# A minibinder for a Catenulispora thioesterase domain

The target was an acyl-CoA thioesterase domain-containing protein from Catenulispora, possibly a single domain of the full protein. Its site comprised an exposed strand, a neighboring helix and several loops, including a tail at the C-terminus.

Target sequence: MSEPFYRRVGDTAFEPTQATESPWDQSLQHGGPPSALLLGEIEKVTAGHGRIASAQIDFLGVIPRKTGTVEVRTLRPGRRVRLDAATLTIDGKVAAEARCWTIATNPGAEKQVEHRTVALPAIPDAAPDLSLIH

Starting binder, 92 residues: HRDRRFRPVLVVVLDLRAAGADRLVRIVVEVFLSEDGRRVVILVHVNGKVRVEEDERDPRAPLHLSIRIRFDDDSVEVSVRFGGVTVVFRAS

The two are predicted to dock like this:
Amino acid sequence: MSEPFYRRVGDTAFEPTQATESPWDQSLQHGGPPSALLLGEIEKVTAGHGRIASAQIDFLGVIPRKTGTVEVRTLRPGRRVRLDAATLTIDGKVAAEARCWTIATNPGAEKQVEHRTVALPAIPDAAPDLSLIH
Amino acid sequence: HRDRRFRPVLVVVLDLRAAGADRLVRIVVEVFLSEDGRRVVILVHVNGKVRVEEDERDPRAPLHLSIRIRFDDDSVEVSVRFGGVTVVFRAS
């Protein structure tokens, strides 16, 4: 049983667990957990309709390790193709946004939606040495 | 240009199910900045295949990251933009 990154504490409110902690600043989340949260919340409204055809995720600033709210909106409804967006707001500021185009699939193609696991990287012990790249 | 240690700024790991495909696609984006913020390294991994880009950036630019993922029938395209630097990676 995997440890969740968030605990749902309200209808649209999510409290980050310690697993979201940035390795560089303990008061911040790293980028993986918010991405998984936004896409996961979009997928809860689209799961019966299809799979993601494209996604865009924008990080608009630091993401504090505080309870945030996620609002999901359908920007373009449709049977075959649809566009949905999610916005993470913390302390009244938008921290990250996602948009997903979803394309309809056969019913059999939906088997793994409920078992989707977002694997997030382990917190690094130290910054990588990239001197060989330059 | 300087030989400086880079620091990670952001790591994003996504496992997505592509439309029309029966398999998960794992996408990893890693962004590193030099200590003075004038150099950036962006690594994009798609199902184990890696592309690395290094470039100069304005150190005053906001630290905004945008990741766009598009699935075709046989491939995935990942576009990453950070501080004016864009990396596009396509994998099948």

The binder's fifth strand paired with the target strand running from A53 to F59, while its first strand lay across target W24, G31 and P121. All structures and changes in binding described here came from a computer model's assessment of predicted complexes, and none was measured. Each candidate carried replacements in the binder and was compared with its parent, the best design up to that point.

## The binder's sheet and the target's loops

P8V+V11N was computed to be strongly unfavorable. In the binder's first strand, V8 still rested on target W24, as the proline had. N11 also settled against W24, but lacked the valine's packing on target P121 and its backbone hydrogen bond to target G32, and the binder shifted. A polar amide may have suited this nonpolar surface poorly, though neither replacement was tested alone.

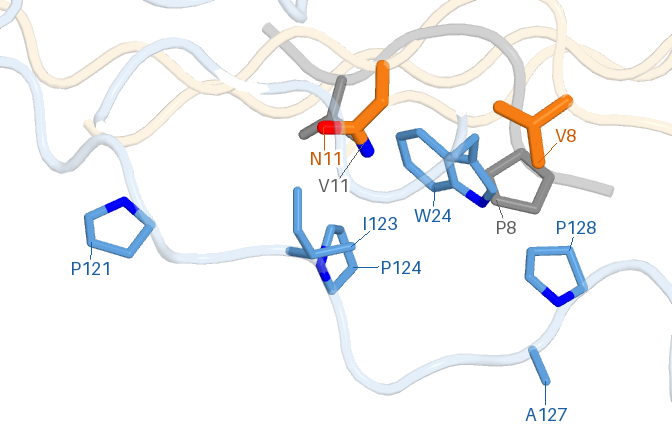
P8V+V11N near target W24 and P121, with old side chains in gray, new ones in orange and target residues in blue. Each close-up shows one of several predicted models, with close polar atoms joined by dashes; the text counts only contacts that most of the models share.

L43R was expected to give a stronger binder. The leucine, in the third strand, had made no lasting contact, whereas the arginine hydrogen-bonded to the backbone of target D129. Its length and polar tip probably helped it reach the tail, although the binder also moved and its E54 left target I133. This candidate became the parent.

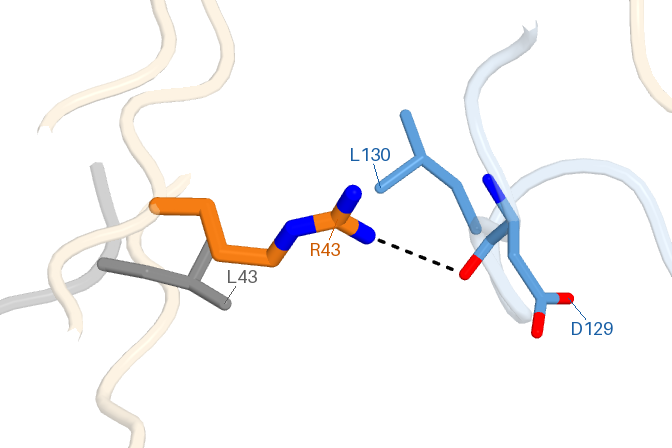
L43R beside target D129 and L130.

R17Q+F32L was computed to be roughly neutral. Q17 removed a positive charge from the vicinity of target R116, while L32, in the second strand, gave up the phenylalanine's packing on target P128 and L130. As the binder shifted, its L63 gained a backbone hydrogen bond to target G61 and its F6 left target L130. Gains and losses may have canceled.

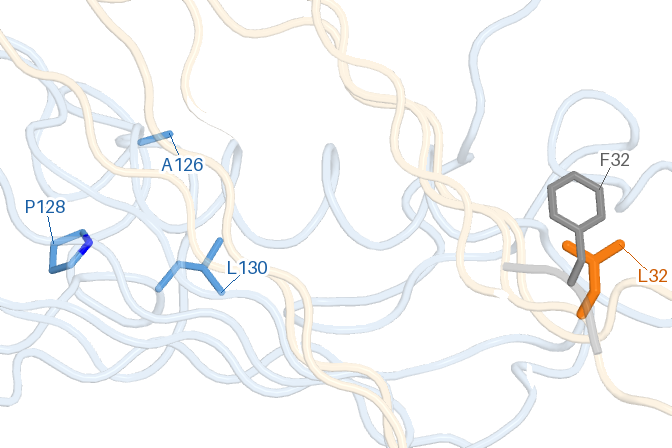
F32L with target A126, P128 and L130.

## The fifth strand and its partners across the sheet

S66T left predicted binding essentially unchanged. The serine, in the fifth strand, had hydrogen-bonded to target Q56 and D58. Threonine kept the bond to D58 and packed against both residues, apparently an even trade.

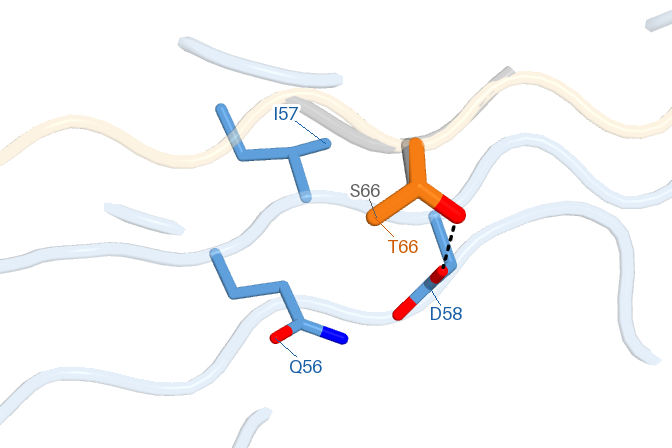
S66T opposite target Q56, I57 and D58.

With D3F+F71N, the binder was expected to be weaker. Loop position 3 only grazed the target's tail before and after. Farther along the fifth strand, N71 preserved the backbone hydrogen bond to target A53 but lost the aromatic ring's packing on target I52. That lost hydrophobic contact was the likelier cause.

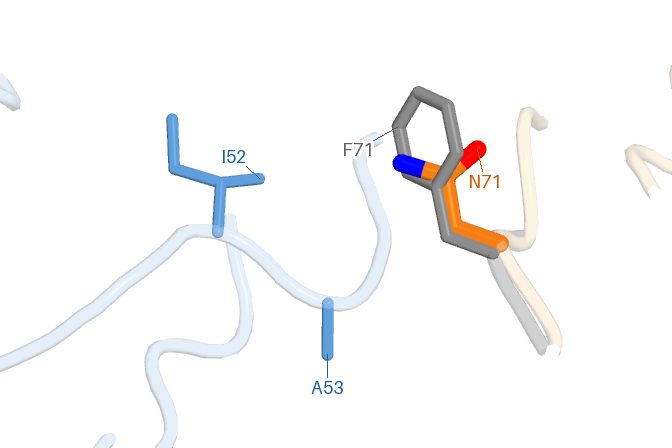
F71N next to target I52 and A53.

V13P+R68I was computed to be favorable. In the first strand, V13 had lain on target P121 and P124, whereas P13 fitted against target H30, G32 and P121. In the fifth, I68 packed on target Q56 as the arginine had. A compact ring may have suited the first spot and a strand-favoring isoleucine the second, but their contributions could not be separated. Both were carried forward.

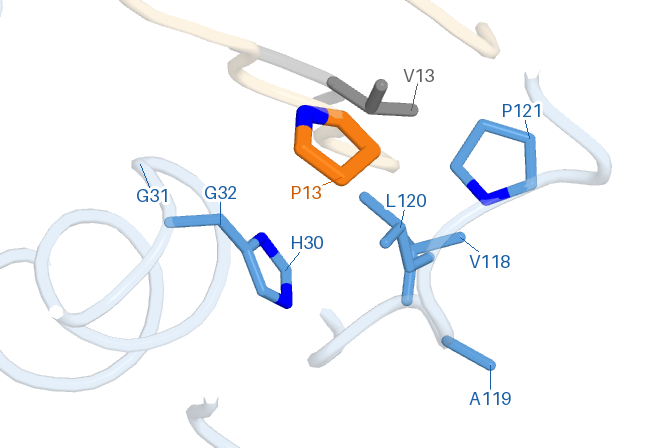
V13P among target H30, G32 and P121.

P8W+R70L yielded a weaker predicted binder. Unlike the proline, W8 found no stable contact with target W24, and L70 only brushed target A53 and S54, where the arginine had packed on S54. The binder moved, and its V11 lost target H30. Either replacement could have loosened the fit.

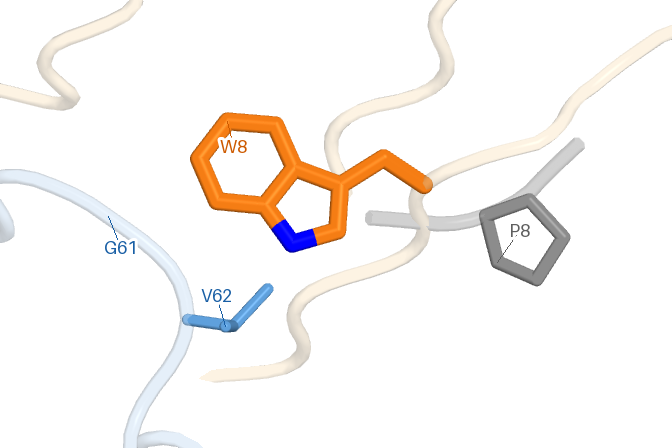
P8W near target G61 and V62, with the old binder superimposed on the new pose.

## The first strand and the surface beneath it

D15V+V41L made little computed difference. At the edge of the first strand's contact area, V15 skimmed target R116, T117 and A119, much as the aspartate had skimmed target V118. L41, in the third strand, lost the valine's contact with target I133, while binder H64 gained a hydrogen bond to target D58. The parent was retained.

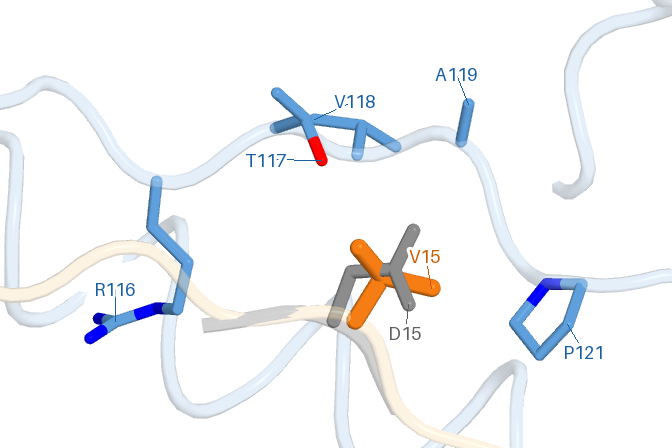
D15V alongside target R116, T117, V118 and A119.

L14V was expected to bind about as well as the parent. Leucine had reached target S35, L39 and I57, but the shorter valine touched only I57, and binder V41 lost target I133. The extra reach seemed to matter little.

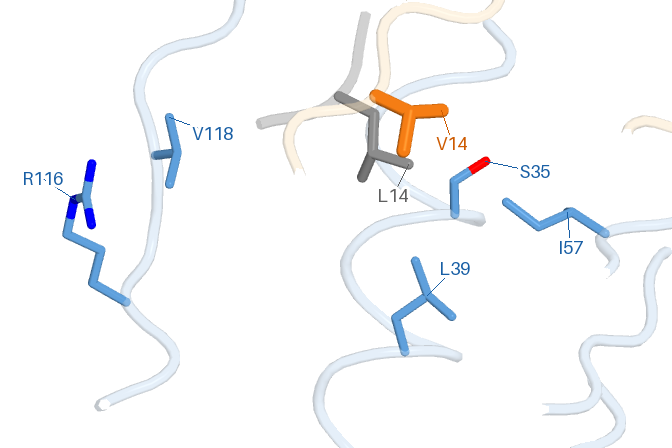
L14V facing target S35, L39 and I57.

The computed effect of V11P+V12T was unfavorable. V11 had packed on target P23, W24, H30 and I123. Proline kept only W24, along with the backbone hydrogen bond to target G31. T12 lay on target G31 and F59 like the valine, but brought a hydroxyl into nonpolar surroundings. Binder S66 also lost its bond to target Q56. Reduced packing and added polarity were both plausible costs.

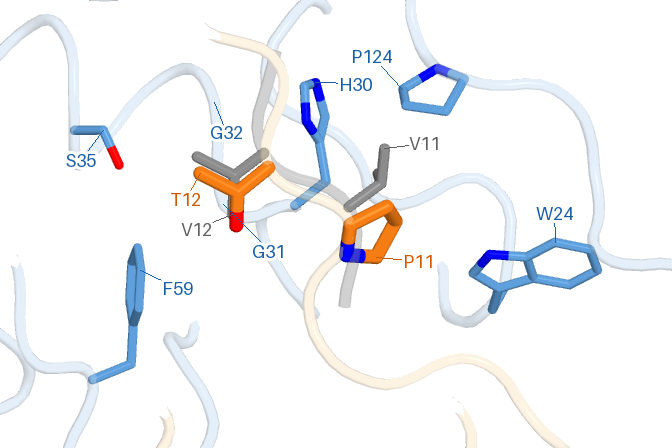
V11P+V12T with target W24, H30, G31 and F59.

D15V by itself was computed to be neither helpful nor harmful. Valine packed on target V118, which the aspartate had scarcely reached, and binder H64 again bonded to target D58. These added contacts brought no clear predicted benefit.

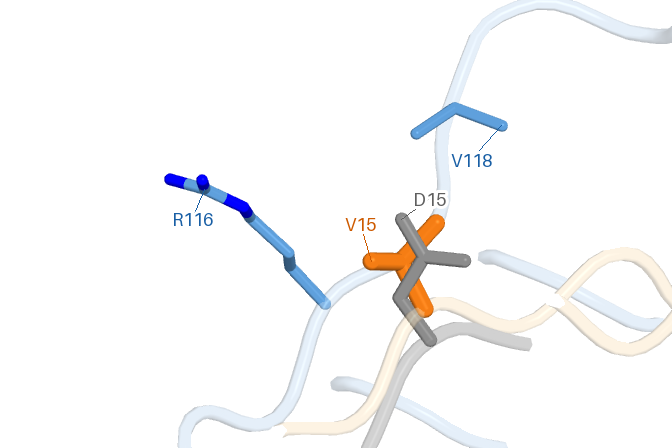
D15V near target R116 and V118.

For L10K+V11L, the expectation was a stronger binder. K10 exchanged the leucine's packing on target F59 for a hydrogen bond to the backbone of target G61. L11 kept target P23, W24 and the backbone bond to target G31, though not H30 or I123. The lysine's new bond offered one explanation, and the leucine's fit against W24 another. The pair became part of the parent.

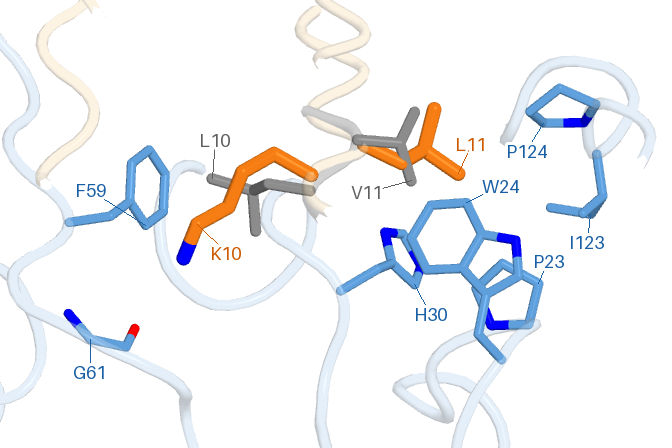
L10K+V11L with target P23, W24, F59 and G61.

D15A+H64R had no appreciable computed effect. A15 remained in glancing contact around target A119. R64, in the loop before the fifth strand, lay on target L60 just as the histidine had, so the interface changed little.

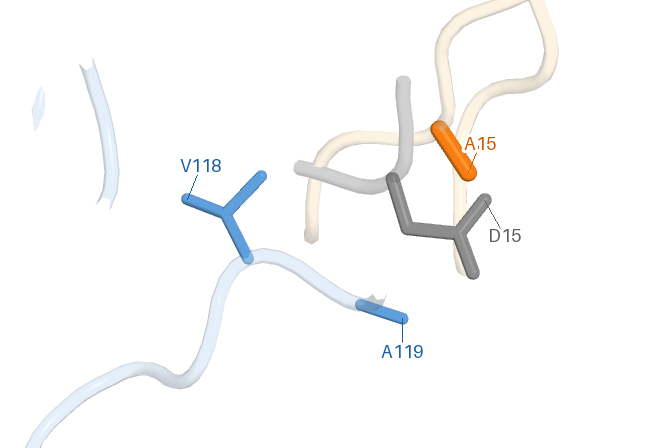
D15A close to target V118 and A119.

P13G+R17A was likewise expected to match the parent. Glycine reduced the proline's packing on target H30, G32 and P121 to light touches, and A17 just reached target V118, where the arginine had held no contact. Binder L14 moved from target I57 to A36. The contacts did not explain why the lost packing was tolerated.

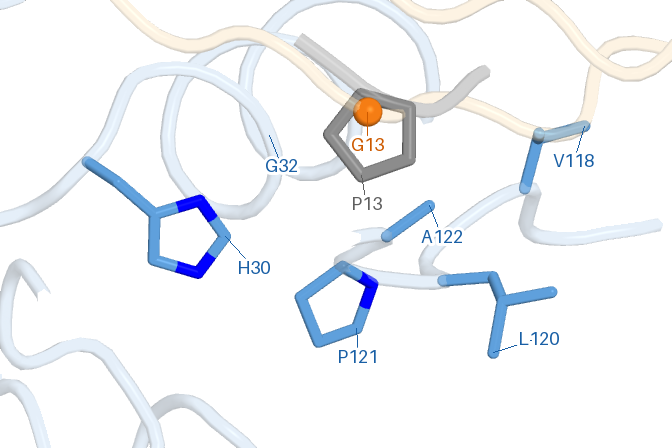
P13G amid target H30, G32, L120 and P121.

P13W was computed to be unfavorable. Tryptophan left the proline's place against target H30, G32 and P121 and lay on target P124 instead. The binder shifted, with its L14 again trading target I57 for A36 and its I67 meeting target F59. Since glycine had been tolerated, excess bulk seemed a better explanation than the loss of proline's contacts.

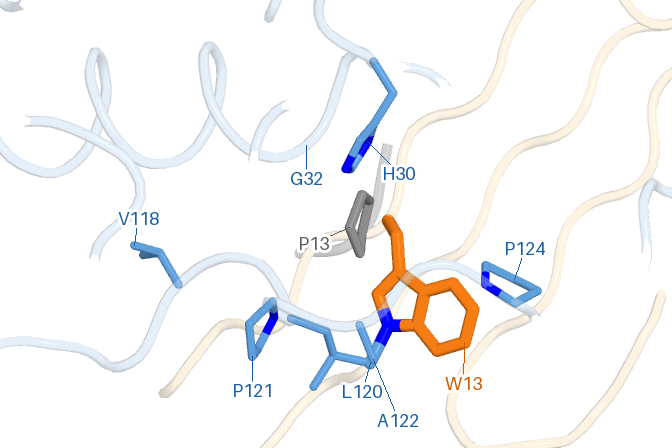
P13W with target H30, G32, P121 and P124.

## Contacts along both edge strands

H64R+S66T came out about level with the parent in predicted binding. R64 stayed on target L60 and added a salt bridge to target D58, while T66 bonded to D58 and only packed on target Q56. The pose shifted too. Salt bridges at a surface compete with water, which may explain the lack of gain.

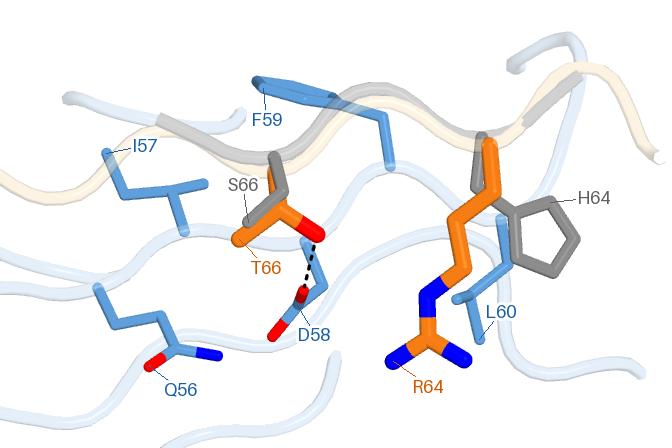
H64R+S66T across from target Q56, D58 and L60.

D15S was computed to be neutral. Serine turned the aspartate's faint contact with target A119 into a hydrogen bond to its backbone. Binder L11 and V41 also picked up target I123 and L130, respectively. Like the nonpolar options at position 15, this polar one was not kept.

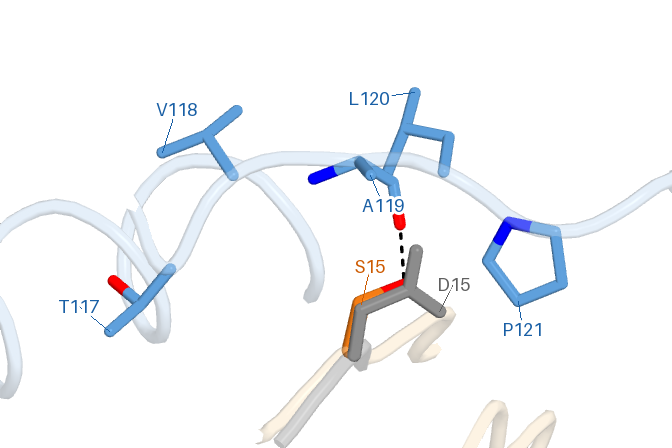
D15S beside target V118, A119 and L120.

A weaker binder was expected from V12F+H64F. F12 retained the valine's contacts with target G31 and F59 and extended to target S35 and I57, while F64 stayed on target L60. However, binder K10 lost its bond to target G61, and binder L14 moved from target I57 to A36. The ring at position 12 may have crowded its neighbors, although F64 could also have contributed.

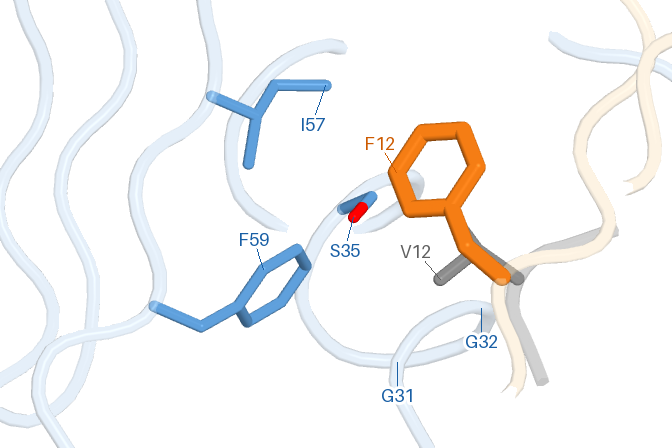
V12F among target G31, S35, I57 and F59.

## The whole interface

The best design was the L10K+V11L candidate, which also carried V13P, L43R and R68I. It was expected to be a much stronger binder than the starting design, and its interface was predicted with confidence. The hydrogen bond first seen for binder R43 was no longer among its consistent contacts.

Final sequence: HRDRRFRPVKLVPLDLRAAGADRLVRIVVEVFLSEDGRRVVIRVHVNGKVRVEEDERDPRAPLHLSIIIRFDDDSVEVSVRFGGVTVVFRAS

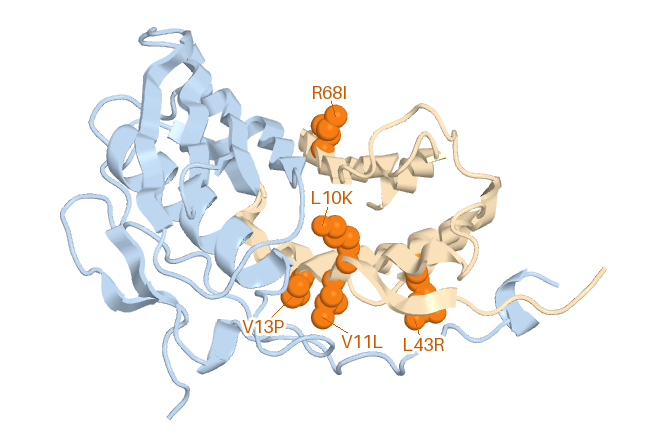
The final complex, with the target in pale blue, the binder in pale orange and side chains that differ from the start as orange spheres.

The predictions favored a binder held by two strands. In one, binder L65, I67, I69 and F71 paired through their backbones with target F59, I57, A55 and A53. The best design's side chains there included a hydroxyl at 66 for target Q56 and D58, isoleucine at 68, arginine at 70 on target S54, and an aromatic ring at 71 on target I52.

In the other strand, the predictions favored proline at binder position 8 and an aliphatic residue at 11 against target W24, lysine at 10 reaching target G61, valine at 12 over target G31 and F59, and a compact residue at 13. Arginine was preferred to leucine at binder position 43, while positions 15 and 17 tolerated varied chemistry.

The clearest thing to avoid was tryptophan at binder position 13. On the less certain evidence of paired replacements, the predictions also disfavored replacing binder P8 or R70, large rings at 12, proline at 11, and polar side chains at 11, 12 or 71.